# Mutations in a nanobody directed at a Flavobacterium TonB-like protein

Target, a TonB-like protein from Flavobacterium: MKKNLLLFIFLISSISTIAQKTIEYNGEKINSLDENNNQTGIWKLFDEKNNVLISCEFKGGKLIGDTKFYKNSMLIASFNNDDKLEIYKDSKTIICNYYRKEDNSQTLIDTKGKELDSDVIKYYAQAAEVMPMFYGGVSKLYEFIGNNFNSSGNKGKLKIQFYIDPKGFATQVEIKESTNPKLNDEAIRVMNLLPRWQPAHQGGAFVKCPYIIPITIN

Starting nanobody, numbered sequentially like the target: QVQLVESGGGSVQAGGSLRLSCAASGQDFLINAVGWFRQAPGKEREGVAALGTLSGFTYYADSVKGRFTVSLDNAKNTVYLQMNSLKPEDTALYYCAASFRPLLSGLLVNKVDYWGQGTQVTVSA

The two are predicted to dock like this:
Amino acid sequence: MKKNLLLFIFLISSISTIAQKTIEYNGEKINSLDENNNQTGIWKLFDEKNNVLISCEFKGGKLIGDTKFYKNSMLIASFNNDDKLEIYKDSKTIICNYYRKEDNSQTLIDTKGKELDSDVIKYYAQAAEVMPMFYGGVSKLYEFIGNNFNSSGNKGKLKIQFYIDPKGFATQVEIKESTNPKLNDEAIRVMNLLPRWQPAHQGGAFVKCPYIIPITIN
Amino acid sequence: QVQLVESGGGSVQAGGSLRLSCAASGQDFLINAVGWFRQAPGKEREGVAALGTLSGFTYYADSVKGRFTVSLDNAKNTVYLQMNSLKPEDTALYYCAASFRPLLSGLLVNKVDYWGQGTQVTVSA
Repeated sequence: MKKNLLLFIFLISSISTIAQKTIEYNGEKINSLDENNNQTGIWKLFDEKNNVLISCEFKGGKLIGDTKFYKNSMLIASFNNDDKLEIYKDSKTIICNYYRKEDNSQTLIDTKGKELDSDVIKYYAQAAEVMPMFYGGVSKLYEFIGNNFNSSGNKGKLKIQFYIDPKGFATQVEIKESTNPKLNDEAIRVMNLLPRWQPAHQGGAFVKCPYIIPITIN
Repeated sequence: QVQLVESGGGSVQAGGSLRLSCAASGQDFLINAVGWFRQAPGKEREGVAALGTLSGFTYYADSVKGRFTVSLDNAKNTVYLQMNSLKPEDTALYYCAASFRPLLSGLLVNKVDYWGQGTQVTVSA
């Protein structure tokens, strides 16, 4: 029942869901979700120039092995199963971990409990701070919107806010600004058709992240 | 749209303390990072401290670690910078900043989405 895109009435809405369970990118099948919507297999995150920043593997929604962080095709850090972060800088290995203080703030501390120097944090952050990204970039996002948006002859400008969740789904769509309310329902409909995105990543975790897009309808 | 309004600047003797406040207003409270920059005369604007609003990650420039503390009061939508053990080289115009970036490192100037107007801090010897 799930094999033929042309013959399955469930498929238009569910094809978008099923087709999004695995991302095909540069000839690779990555960023997969299993039948329970848990992360599975190889996950990779990219910078805006399509260079790999992060590679990790999931089974049943749980990380297995190390998370690897890359910049300029060089391995710059690894986060291992013992909750230890290793940063490879200047031919040295800096061993550290995330530390949550009583006020719920977090920092990185070395093996002596000292906060890392700022240049070490910036070096690691080159790969560990990842923005959400529509696969193919912002031009492909506008192409998607243009191909799916039926203005019915209405014109205007909108500013639309939503979140990309840790699994890459666009959620919580909200019109923040609109010059023509007749466009609002169609804008919400189209944004709810968005395929899975690259999620944001912050220091060893995939995170929910807001995104705001301006749209002009001519 | 987020508006950022700083207060709490002023003059103090070296070794003293000041607390800067930055009140955020507007409907866009879904920012990922807030922080403080400073600019001394003739120098480039530099990041001082930052806080991830959801993650809780903090970042401090090495020159202020152990002396400055950034914090957020979600109920008041207010970001604070507690500055202790002030030195003459801390003299600068201090700016509040906010960004959509999921913060781990300090904010970069070109990655700031919202700026305050700035508040002057002067530390005399």

All structures and binding changes described here are computed predictions, not laboratory measurements.

## Round 1

S55H alters a CDR2 serine that packs against and hydrogen-bonds to target Q202, while its backbone bonds to target Q106. Carrying S55H, the binder is predicted to bind far worse than the baseline, here the starting design. No reliable pose emerges. An imidazole ring may be too bulky for this site.

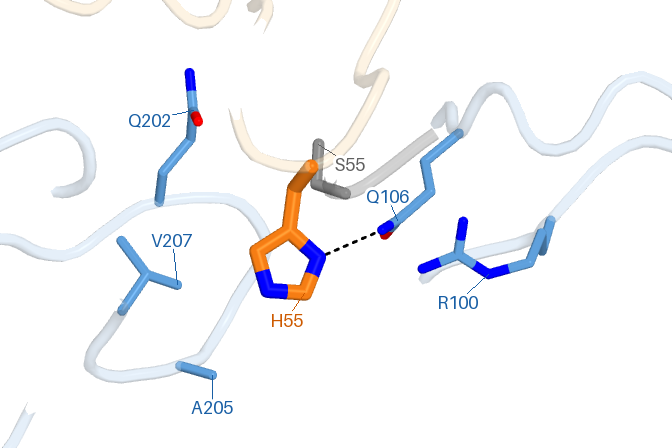
S55H near target Q106 and Q202, with the old side chain gray, the new one orange and target residues blue. Throughout, dashed lines are the polar contacts of just the one model drawn; the text follows the consensus of the predictions, so the two can differ.

## Round 2

F57T replaces a CDR2 ring that rests on target Y98 and Q106. The variant shows greatly reduced predicted binding. The complex cannot be modelled with confidence, plausibly because threonine offers too little nonpolar surface to replace the ring.

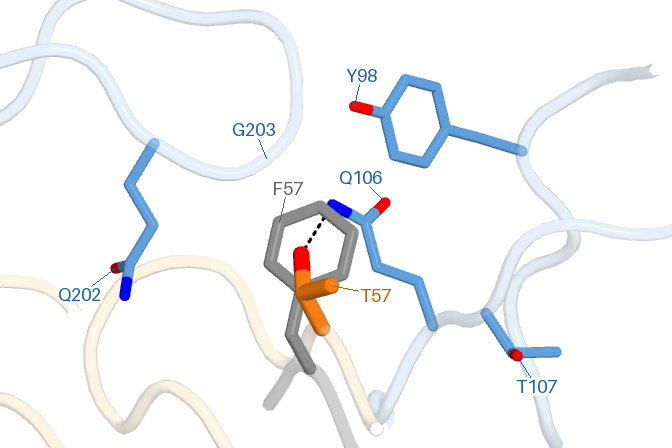
F57T near target Y98, Q106 and T107.

## Round 3

D28L removes a CDR1 salt bridge to target K176, and F57Y adds a hydroxyl to the ring on target Y98 and Q106. Their predicted effect on binding, judged against the baseline, is a large reduction. The binder's placement becomes uncertain. Losing the charge or burying the hydroxyl could each be responsible.

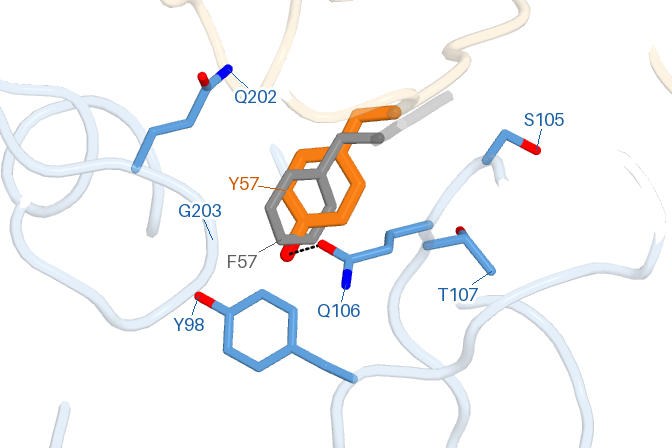
F57Y near target Y98, Q106 and T107.

## Round 4

F100P, L104F and S105P alter CDR3. F100 packs on target I212, L104 meets target A125 and bonds through its backbone to E129, and binder S105 only grazes the target. Benchmarked against the baseline, the variant ranks far lower for predicted binding. It has no dependable pose. Two prolines may distort the loop, or phenylalanine may crowd target A125.

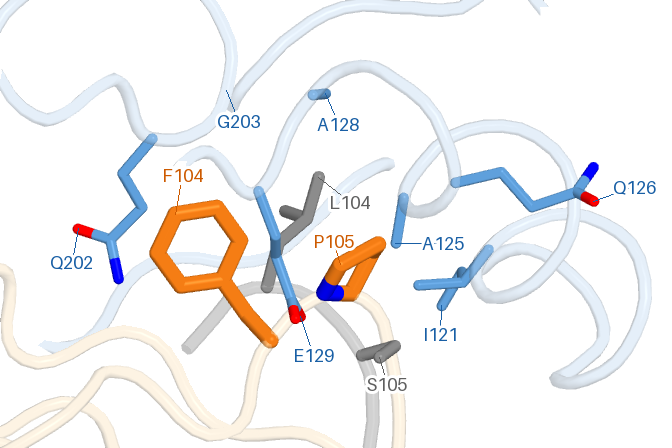
L104F and S105P near target I121, A125 and E129, with the variant laid onto the earlier design's pose.

## Round 5

T58E changes a CDR2 threonine that bonds to the backbone of target Q106 through both its main chain and its hydroxyl. Taken on its own, T58E appears to strongly disfavor binding in the model. No convincing complex results. Glutamate cannot donate the hydroxyl's hydrogen bond, which may explain the loss.

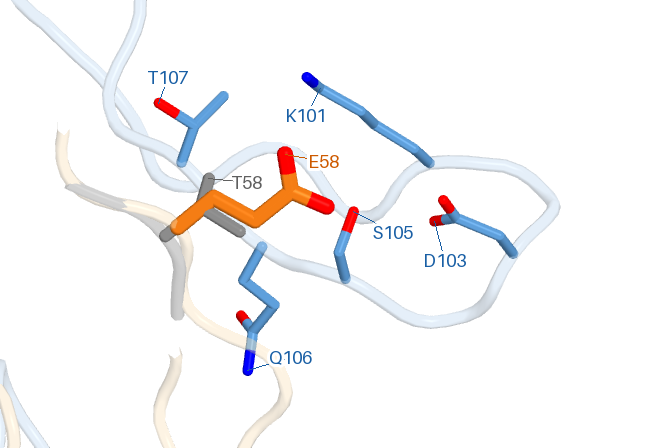
T58E near target S105, Q106 and T107, with the variant laid onto the earlier design's pose.

## Round 6

L30W enlarges a CDR1 residue lying against target Q161, Y163 and P210, while V109I and K111G change CDR3 residues without lasting target contacts. Carrying all three, the binder is predicted to bind better and becomes the baseline.

The pose shifts, placing W30 on target P210 and I212, while I109 and G111 form no persistent contacts. Binder D28 now pairs with target K159, F29 reaches target P214, and P102 meets target E129. Binder S55 loses its bond to target Q202, and D62 eases away from acidic target D117 and D119. The broad indole plausibly suits the nonpolar patch, but its contribution is not isolated.

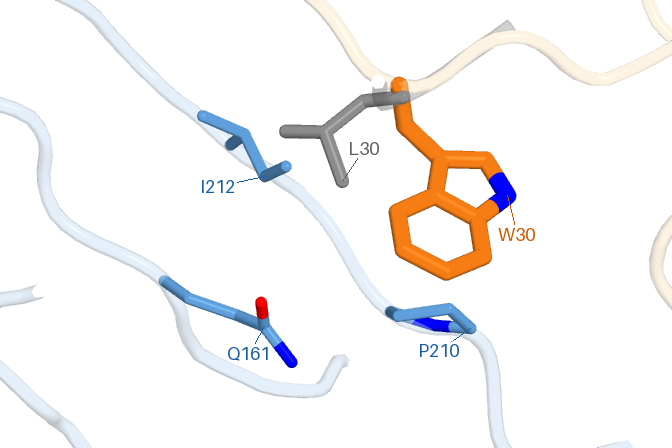
L30W near target Q161, P210 and I212, with the old binder laid onto the new pose.

## Round 7

In CDR3, L104S replaces a leucine packed on target A125, and G106A changes a glycine with no stable target contact. The variant shows improved predicted binding, and both mutations are kept. S104 still touches target A125 and adds a hydrogen bond to its backbone, while A106 makes no regular contact. A small hydroxyl may suit this helical site, although alanine could also help by stiffening the loop.

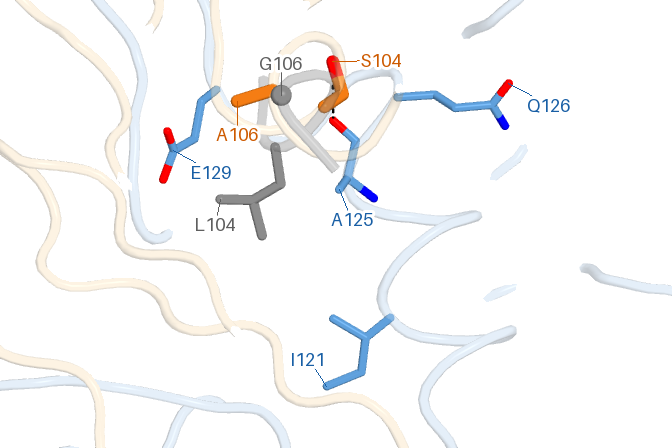
L104S and G106A near target A125, Q126 and E129.

## Round 8

D28Y, L54F and F57L are combined. D28 pairs with target K159, CDR2 residue L54 lies on target Q202, C209 and P210, and F57 now covers target Y98, Q106, T107, L108 and I121. The predicted effect on binding is a large reduction.

Y28 trades the salt bridge for packing on target I212, F54 retains only P210, and L57 only L108 and I121. Binder Q27 loses its backbone bond to target K159, and F29 leaves target P214. The cost is probably spread over both loops.

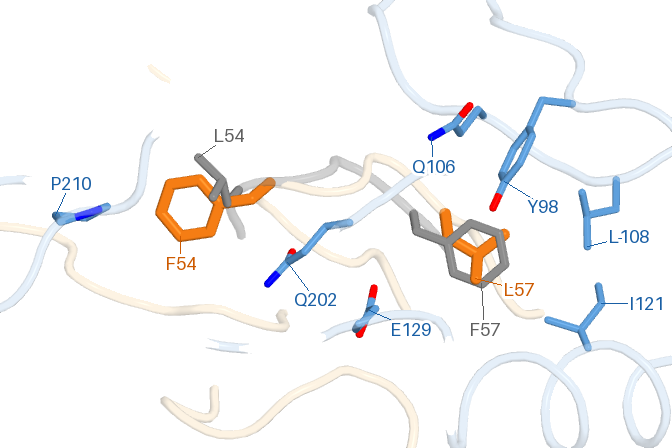
F57L and L54F near target Y98, L108, I121, Q202 and P210.

## Round 9

N32I replaces a CDR1 asparagine that sits against target M131. Benchmarked against the baseline, the variant ranks far lower for predicted binding. The pose moves, leaving I32 just brushing target Q202, C209 and P210. Binder Q27 and D28 lose their bonds to target K159, and F29 loses target P214. A branched, nonpolar side chain here may push CDR1 out of position.

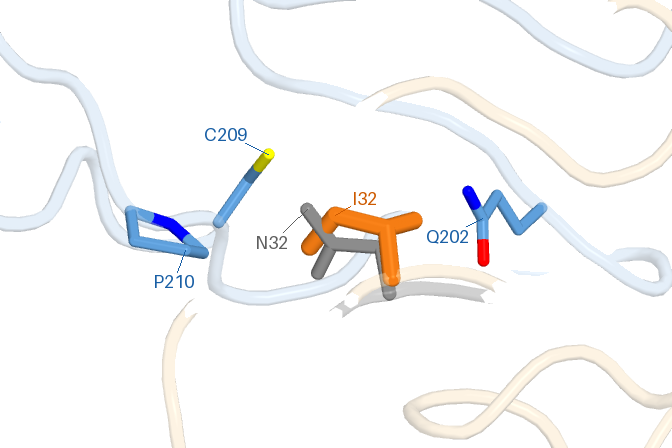
N32I near target Q202, C209 and P210, with the old binder laid onto the new pose.

## Round 10

L54E puts a charge where leucine packs on target Q202, C209 and P210, and G56S changes a CDR2 glycine backbone-bonded to target Q106. Taken together, they appear to strongly disfavor binding in the model. E54 keeps only P210, while S56 preserves the backbone bond and touches target S105. A carboxylate probably suits the largely nonpolar patch poorly, though serine may also strain the loop.

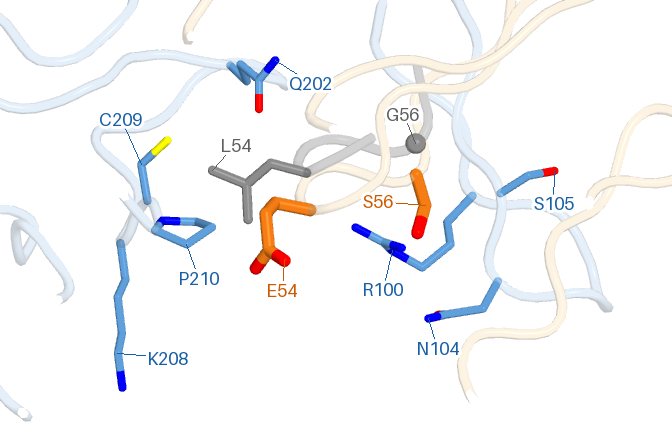
L54E and G56S near target S105, Q202, C209 and P210.

## Round 11

F57V shrinks the ring spanning target Y98 to I121, Y59F removes a hydroxyl from a CDR2 residue on target S118 and K122, and L108V alters a CDR3 residue lacking consistent contacts. Carrying these, the binder is predicted to bind worse than the baseline.

V57 reaches only target Q106, whereas F59 keeps both partners and V108 gains none. Binder N32 adds a bond to target Q202, but W30 loses target I212. Reduced packing at position 57 is the likeliest cause.

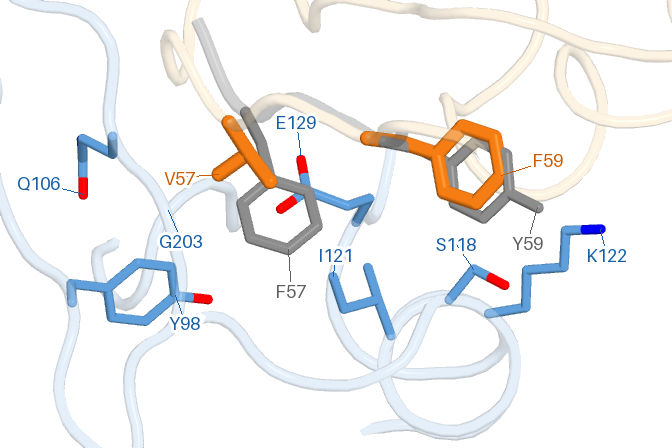
F57V and Y59F near target Y98, Q106, S118, I121 and K122.

## Round 12

N32L changes the residue on target M131, F57W enlarges the ring on the target's Y98 patch, and L103F replaces a CDR3 leucine on target E129. The variant shows greatly reduced predicted binding.

L32 stays on M131, W57 extends its packing to target Y124, and F103 adds target A125 and a backbone bond to E129. Binder Y60 and S104 gain bonds to target S118 and E129, respectively, while Q27 loses its bond to target K159. These mostly richer contacts do not explain the result.

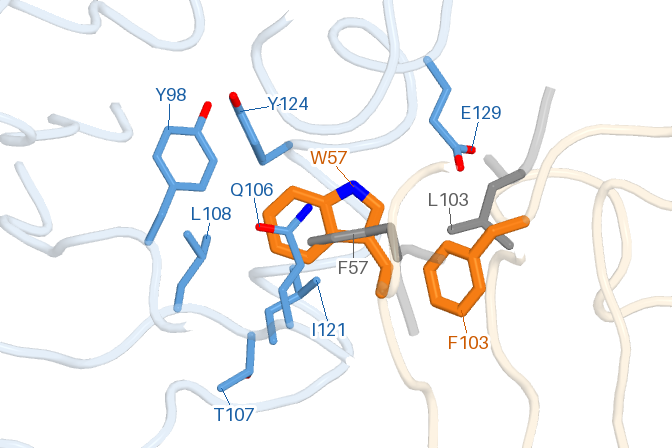
F57W and L103F near target Y98, Y124 and E129.

## Round 13

R101G removes a CDR3 arginine that has no sustained target contact in the baseline. The predicted effect on binding is an improvement, and the mutation is carried forward.

G101 only skims target M131. Binder N32 gains a hydrogen bond to target Q202 and the L103 backbone gains one to target E129, while L54 loses contact with Q202. Shedding a long, charged side chain may let neighboring residues settle against the target.

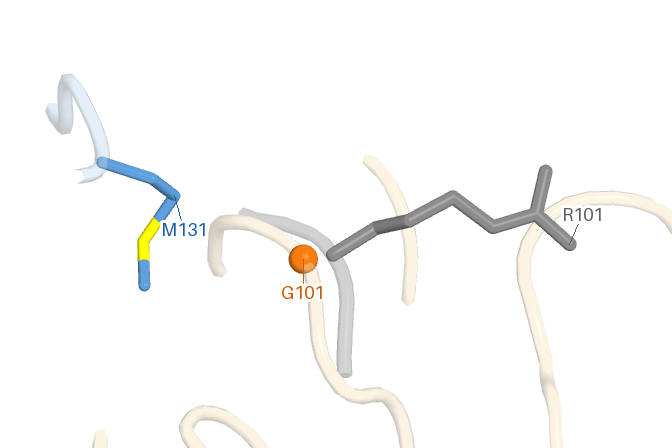
R101G near target M131.

## Round 14

T58I swaps the hydroxyl bonded to the backbone of target Q106 for a nonpolar group. Benchmarked against the baseline, the variant ranks lower for predicted binding. I58 keeps the main-chain bond and packs on target S105, but the side-chain bond disappears. As with T58E, the result suggests that the hydroxyl matters.

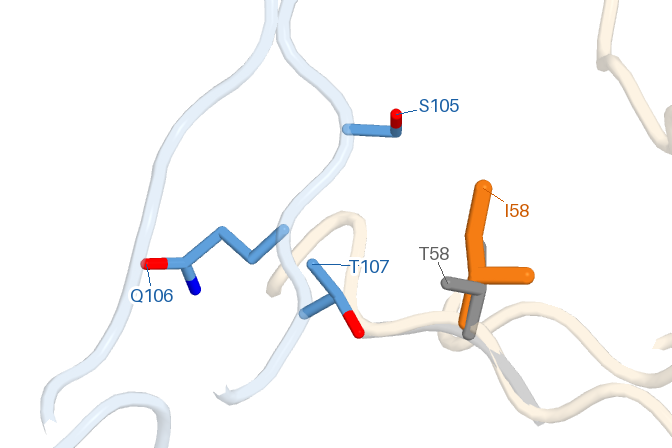
T58I near target S105, Q106 and T107.

## Final design and what the predictions favor

The best design comes from round 13 and carries L30W, R101G, L104S, G106A, V109I and K111G. Its interface is modelled with confidence, and its predicted binding is far better than that of the starting design.

Final sequence: QVQLVESGGGSVQAGGSLRLSCAASGQDFWINAVGWFRQAPGKEREGVAALGTLSGFTYYADSVKGRFTVSLDNAKNTVYLQMNSLKPEDTALYYCAASFGPLSSALLINGVDYWGQGTQVTVSA

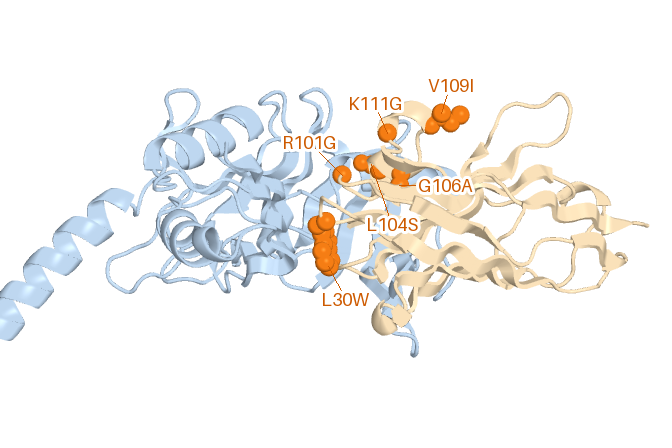
The final complex, with the target pale blue, the binder pale orange and side chains that differ from the start as orange spheres.

The predictions favor a CDR2 that pairs with the backbone of target Q106 through G56 and T58, with a small serine at 55 and threonine's hydroxyl at 58. They also favor phenylalanine at 57, against target Y98, L108 and I121, and leucine at 54, against target C209 and P210. Every variant altering 57 fares worse, although only F57T was tested alone.

In CDR1, the favored arrangement has D28 opposite target K159, F29 and W30 on the nonpolar P210, I212 and P214 surface, and polar N32 beside target M131 and Q202. In CDR3, it has glycine at 101 and serine at 104, with hydrogen bonds from L103 and S104 to target E129 and A125, respectively.

The single mutations argue against histidine at 55, threonine at 57, isoleucine at 32 and loss of the hydroxyl at 58. Combined mutations caution, less firmly, against removing the charge at 28, adding one at 54, or placing prolines at 100 and 105. Extra bulk and extra contacts do not by themselves improve predicted binding.